# Side-chain chemistry at the interface with a head-tail adaptor protein

A tryptophan on one strand marks the site examined here on the head-tail adaptor protein. Around it lay a lysine, an arginine and a loop bearing two isoleucines. Nothing was measured in an assay: all structures and outcomes were computational predictions.

Target: MATFKPSDFNRKADFGTVESKQNPNNGSIKKSFVKQFSLWYAPKTRTLNQQYQIQGTALDNTKVIVVRHNTALEGIKVAQIDGVMYDIVQYSPDESNAIIAYDFVTLKRRT

Starting 76-residue minibinder: QEHFSREERERRAREERRRRLKLRLLKLMYKQPMKNVRKELRAAGKEPTRESVKAQVDEDEGFSPDMRMVSRLIFQ

The two are predicted to dock like this:
């Protein structure tokens, strides 16, 4: 089990989807984030060994955030933090026998 | 046999202690979302109340069965 204190969860992330809408004036397609819910998260720093293991893989240029275990994340594809959209490329729920469980969410910036 | 063996009584006692510990830890963890929400409300110029803090925390954490249970226990 990762070692987290309650005070580590003081940052907020929005979770939801991206919707495509056509601009009626000029026909262009606009993608916008549609929030479904928010969660307080803690950042997770990868070790140097972990960082070397992911270089050149699909997880390259990603970061991990931690939330308390919450099954609402199942099927969620997009997060937004401070106006920046991220794809959720991996969701790693803690299914251990730990008294308090945490979920790990791997984010890749969309732009 | 209807009354439980020593081994079964000890197992049930361990399970009950674990359940009680989990509830205490969840209550402590719920205090941090409450602190976060109070800070947000004050930054928005609103004075936090029991009801407004609970409503916002439940919205932020509201789909977690564990936290819904703790919210009911704290705000009964």
């Amino acid at each position: 089990m990762a070692t987290f204190k309650p005070s580590d969860f003081n940052r907020k992330a929005d979770f939801g989807t991206v919707e495509s809408k056509q601009n009626p004036n000029n026909g262009s397609i606009k993608k916008s984030f549609v929030k479904q819910f928010s969660l307080w998260y803690a950042p997770k720093t990868r070790t140097l060994n972990q960082q070397y293991q992911i270089q050149g893989t699909a997880l390259d240029n990603t970061k991990v955030i931690v939330v308390r275990h919450n099954t609402a994340l199942e099927g969620i594809k997009v997060a937004q933090i401070d106006g920046v959209m991220y794809d959720i490329v991996q969701y790693s729920p803690d299914e251990s026998n730990a008294i308090i469980a945490y979920d790990f969410v791997t984010l890749k910036r969309r732009t | 046999q209807e009354h439980f063996s020593r081994e079964e009584r000890e197992r049930r006692a361990r399970e009950e202690r674990r359940r009680r510990l989990k509830l205490r830890l969840l209550k402590l963890m719920y205090k941090q979302p409450m602190k976060n929400v109070r800070k947000e409300l004050r930054a928005a110029g609103k004075e936090p109340t029991r009801e407004s803090v609970k409503a916002q925390v439940d919205e932020d954490e509201g789909f977690s069965p564990d936290m819904r249970m703790v919210s009911r226990l704290i705000f009964q």

The binder's first helix lay across target I99, I100, P6 and W40, while acidic residues in a binder loop met target K12 and R68. Each round was compared with the working design, the best obtained up to that point.

## 1. R19->A, M29->Y, S64->D

These edits were predicted to stabilize the complex and were carried forward. In helix 1, M29 had rested on target R68, I100 and Y102. Tyrosine kept those contacts, reached K5, P6 and F9, and hydrogen-bonded to Y102. In the binder loop, S64 had only grazed target N70, whereas D64 formed a salt bridge with R68. Position 19 made no steady contact either way. The broad ring and the new charge pair were both plausible contributors, but neither was tested alone.

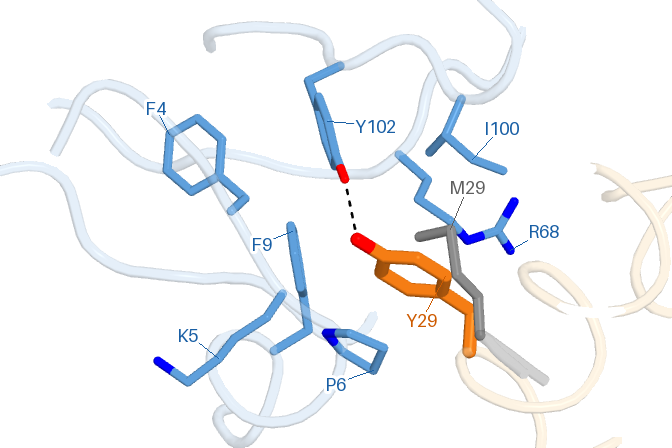
M29->Y, with the old side chain gray, the new one orange, and target residues including P6, F9, R68 and Y102 blue. These views use one predicted model apiece and draw its polar contacts as dashes; some don't hold up in repeat predictions, and the text doesn't count them.

## 2. E61->P

Predicted affinity fell sharply, and the edit was discarded. Loop residue E61 had formed a salt bridge with target R68, and the variant could not be placed reliably. Proline removes the charge and restricts the backbone, either of which may have mattered.

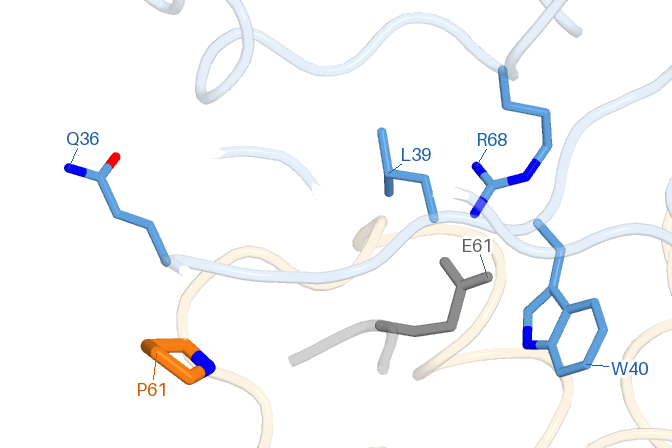
E61->P laid onto the earlier pose, near target W40 and R68.

## 3. F63->V

Introducing this edit improved predicted binding, and it was kept. In the binder loop, phenylalanine had lain against target Q36 and F37. Valine retained F37 and touched A72 instead of Q36, suggesting that a compact side chain sat more easily here.

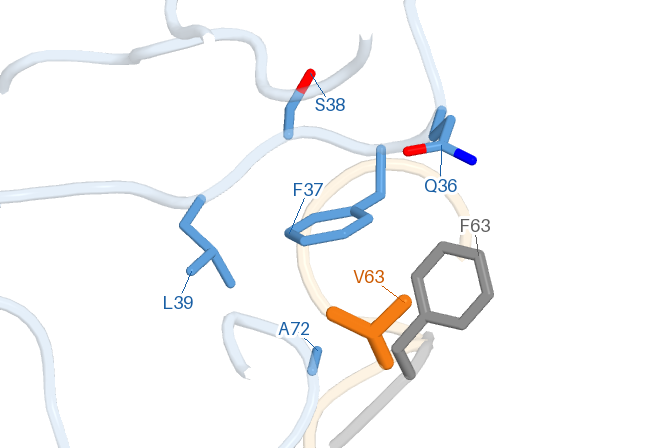
F63->V beside target Q36, F37 and A72.

## 4. N36->L

This edit made modelled binding stronger and joined the working design. In helix 1, leucine gave up the asparagine's hydrogen bond to the target F9 backbone but still lay against N10 and W40. Binder L28 gained contact with target P6, while binder E40 lost its salt bridge to K12. Nonpolar packing against the tryptophan may have outweighed the polar losses in this setting.

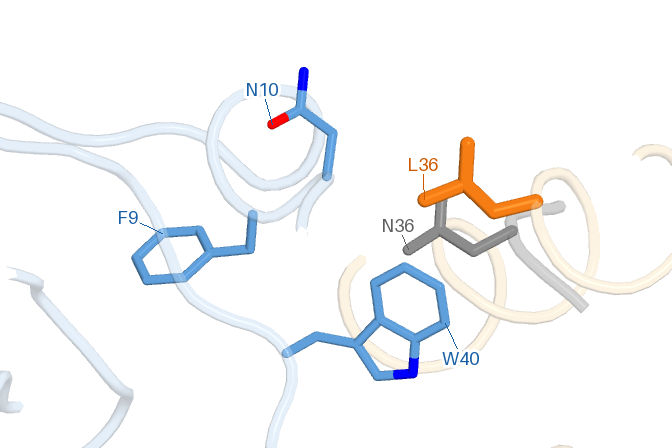
N36->L beside target F9, N10 and W40.

## 5. S52->T

Within helix 2, this change did not appreciably alter predicted affinity and was not retained. Neither side chain made steady contact with the target.

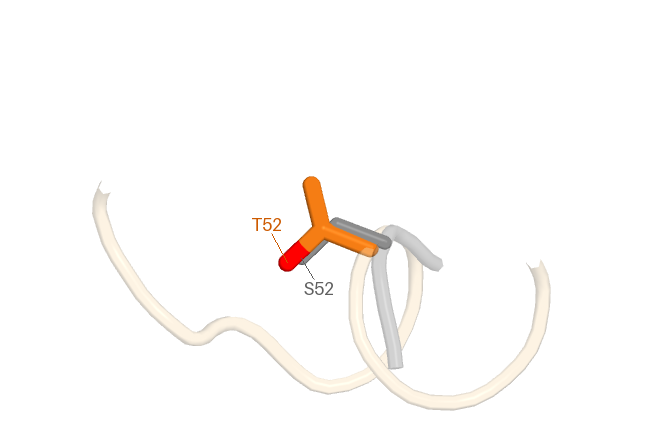
S52->T, with no target residue close enough to be drawn.

## 6. E61->P

Applied to the updated working design, this edit worsened predicted binding and was dropped. E61 had touched target W40 and paired with R68, whereas proline made no steady contact. Neighboring D60 also stopped packing against target K12. A new contact between binder L26 and target R68 apparently did not compensate.

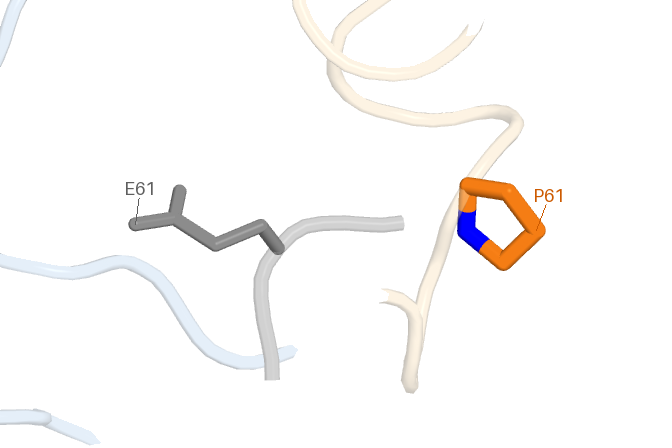
E61->P, with the old binder laid onto the new pose and no target residue close enough to be drawn.

## 7. L28->F, L36->Q, D60->T, D64->E

The combination was predicted to destabilize the complex severely and was rejected. No reliable pose emerged. In helix 1, L28 had touched target P6, and L36 had touched N10 and W40. In the loop, D60 and D64 had formed salt bridges with target K12 and R68, respectively. Threonine could not replace D60's charge, but the loss could not be assigned to one edit.

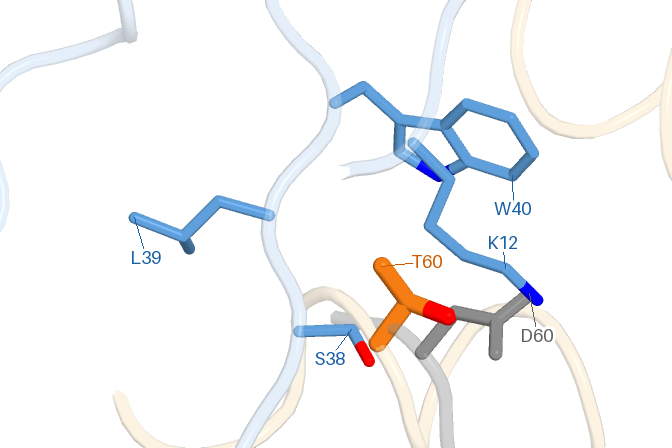
D60->T near target K12 and W40.

## 8. E40->L, D60->E, E61->S

Computed affinity dropped steeply, so the working design stood. Binder E40 had only brushed target W40, but D60 and E61 had both packed against it while pairing with K12 and R68, respectively. The variant's placement was uncertain. Removing two acids and lengthening a third may have spoiled the match to this basic surface.

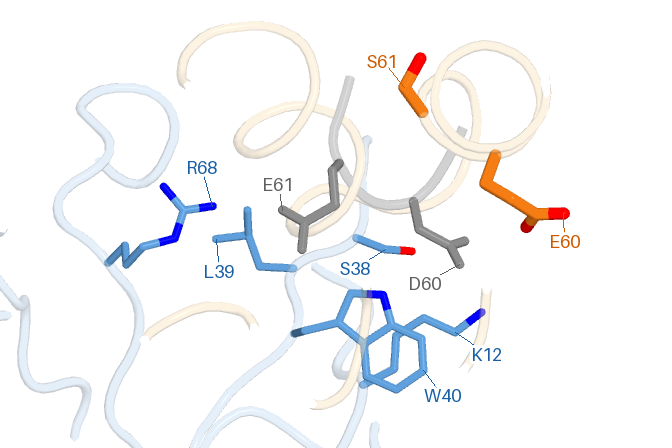
D60->E and E61->S laid onto the earlier pose, near target K12, W40 and R68.

## 9. L36->N, E61->P, V63->L

With these edits, predicted binding was greatly weakened, and none was kept. Position 36 held target W40 but lost N10, proline again lost the glutamate's contacts with W40 and R68, and L63 touched A72 but no longer F37. The first two edits ran against earlier single-edit results, so leucine's own effect at 63 remained unknown.

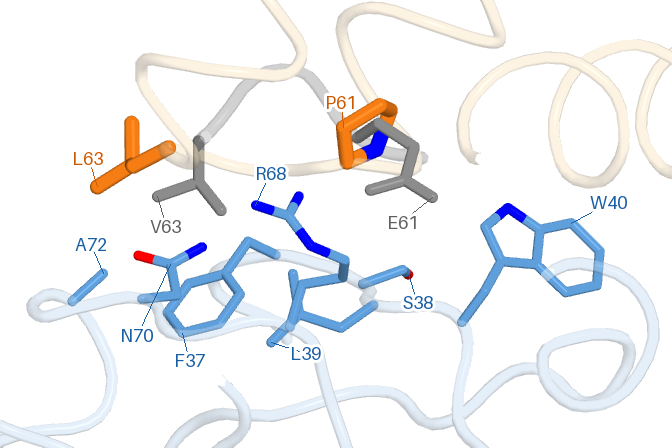
V63->L and E61->P near target F37, W40, R68 and A72.

## 10. K22->L, Y29->R, Q32->R, L36->D

These helix 1 edits made modelled binding much weaker and were discarded. K22 had rested on target I99, Y29 on the patch around F9 and Y102, Q32 on P6 and S7, and L36 on N10 and W40. The variant had no dependable pose. Three new charges on a face used largely for packing were a plausible cause, particularly an arginine near target K5 and R68.

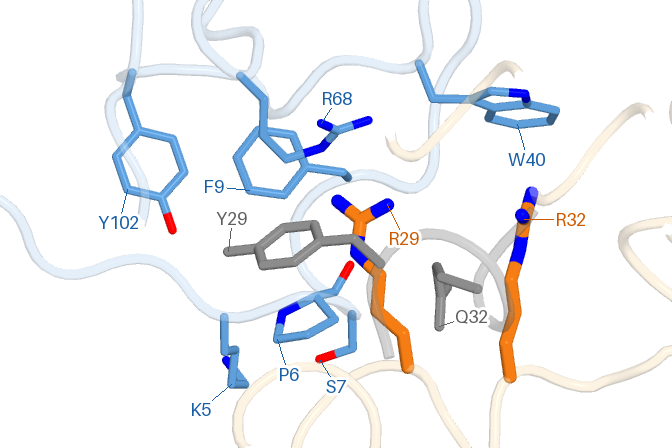
Y29->R and Q32->R laid onto the earlier pose, near target K5, P6, R68 and Y102.

## 11. D66->E

This helix 3 change left predicted affinity about the same and was not adopted. The longer glutamate reached target R68, whereas aspartate had made no steady contact. Binder E61 lost its own salt bridge to R68, so one pairing apparently replaced another.

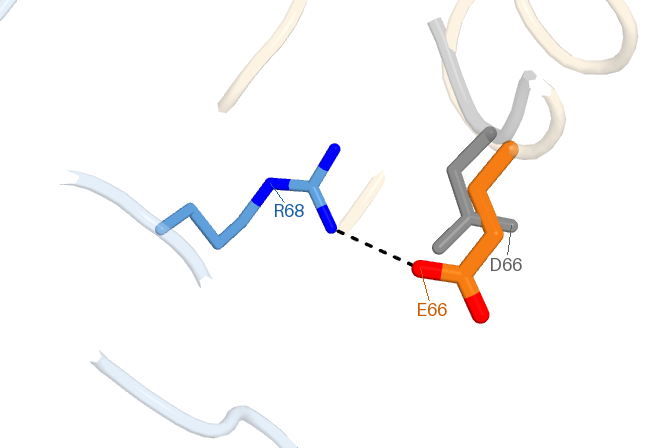
D66->E beside target R68.

## 12. R18->K, L26->I, Q32->M

These helix 1 edits worsened predicted binding considerably and were set aside. K18 preserved the arginine's contacts with target I99 and the N97 backbone, and I26 added R68 to its contact with I100. M32 kept target S7 but exchanged P6 for N10. Binder E40 regained its K12 salt bridge, and E61 hydrogen-bonded to the target W40 backbone. The contacts did not explain so large a decline.

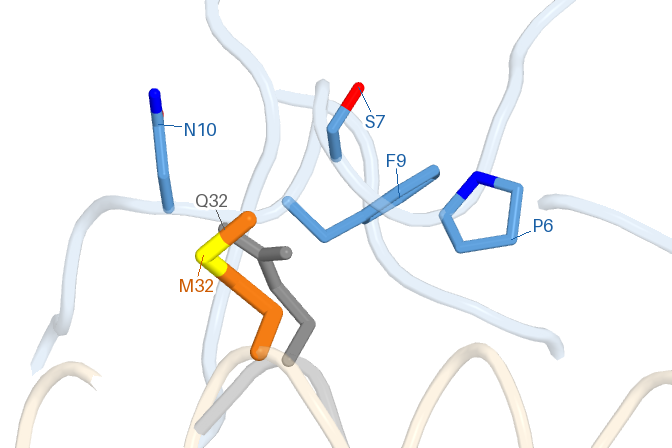
Q32->M beside target P6, S7 and N10.

## 13. Y30->F, P33->Y, L36->N, D66->E

This set was predicted to stabilize the complex greatly and became the working design. In helix 1, position 30 still made no steady contact, and Y33 lay against target W40 as proline had. N36 kept W40, lost N10 and restored the hydrogen bond to the F9 backbone. E66 paired with target R68. Binder E40 took over K12 from D60, G62 formed a backbone hydrogen bond to target N70, and L28 left P6.

Tyrosine offers a broader surface than proline and is better suited to a helix, which may have helped. No edit could be credited alone, however. Earlier, D66->E had been neutral and leucine had outperformed asparagine at 36, so context probably mattered.

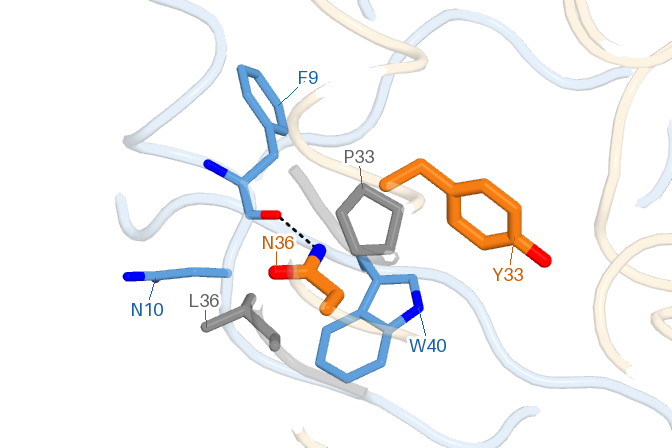
L36->N and P33->Y beside target F9, N10 and W40.

## 14. E40->L

Predicted affinity went down sharply, and the glutamate was retained. In helix 1, E40 had packed against target K12 and formed a salt bridge with it, whereas leucine touched only W40. With D60 no longer engaging K12, the edit probably removed the lysine's remaining acidic partner.

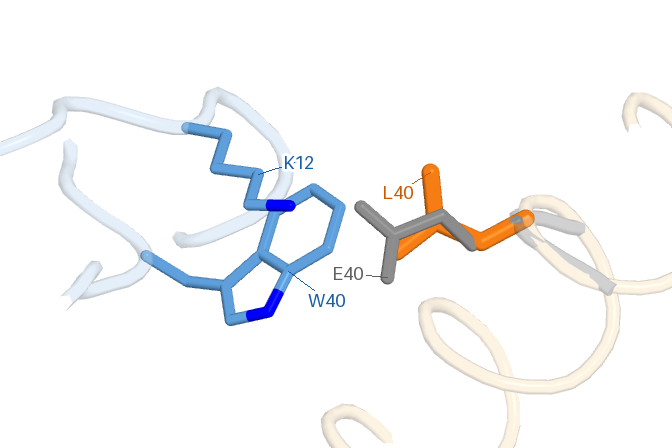
Binder E40->L beside target K12 and W40.

## 15. R18->Y

Introducing this helix 1 edit left modelled binding essentially unchanged, and it was not kept. Tyrosine lost the hydrogen bond to the target N97 backbone but stayed against I99, which binder L25 now also touched. The bond was apparently dispensable, or was offset by packing.

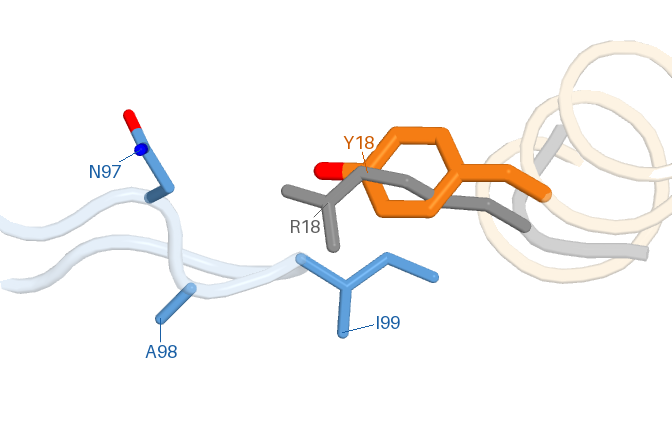
R18->Y beside target N97, A98 and I99.

## 16. Y33->F, N36->D, E61->D

These edits made predicted binding far weaker and were rejected. F33 still lay against target W40. D36 touched N10 and W40 but lost the bond to the F9 backbone, plausibly because aspartate lacks asparagine's amide donor. E61 had only grazed target Q36 and F37, and D61 made no steady contact. Binder D60 regained its K12 salt bridge, but E40 stopped packing on K12 and G62 lost its bond to N70. The edits' separate effects remained unresolved.

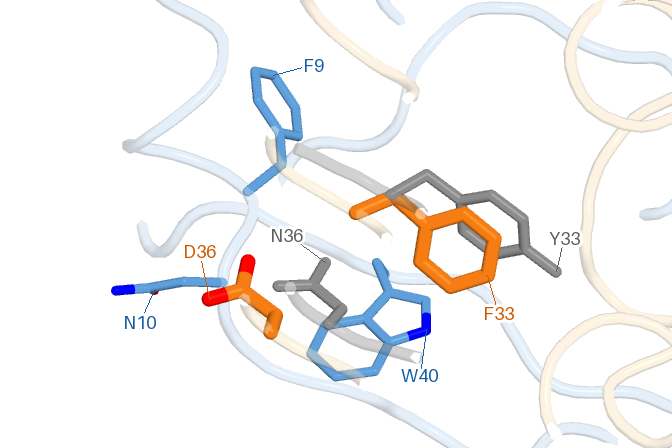
N36->D and Y33->F beside target F9, N10 and W40.

## What the predictions favored

The best design came from round 13. It had a confidently modelled interface and was predicted to bind far better than the start, carrying R19->A, M29->Y, Y30->F, P33->Y, F63->V, S64->D and D66->E.

Final sequence: QEHFSREERERRAREERRARLKLRLLKLYFKQYMKNVRKELRAAGKEPTRESVKAQVDEDEGVDPEMRMVSRLIFQ

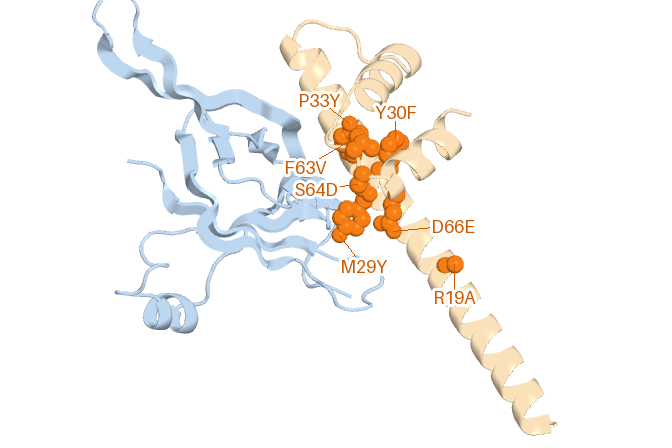
The final complex, with the target pale blue, the binder pale orange and side chains differing from the start as orange spheres.

The predictions favored a first helix that covered target I99 and I100 with leucines at 21, 25 and 26 and the long side chains of R18 and K22. In the best design, tyrosine at 29 spanned the patch from target P6 to Y102, Q32 met P6 and S7, and tyrosine at 33 rested on W40. Position 36 accepted an uncharged side chain, leucine or asparagine depending on its neighbors. Compact valine was preferred to phenylalanine at 63.

They also favored acids facing the target's basic residues, with binder E40 at K12 and D64 and E66 at R68, although an added salt bridge did not guarantee a gain. The clearest changes to avoid were proline at 61 and leucine at 40 when that position alone paired with K12. Aspartate at 36 and arginine at 29 or 32 also appeared unfavorable, though only in combined edits.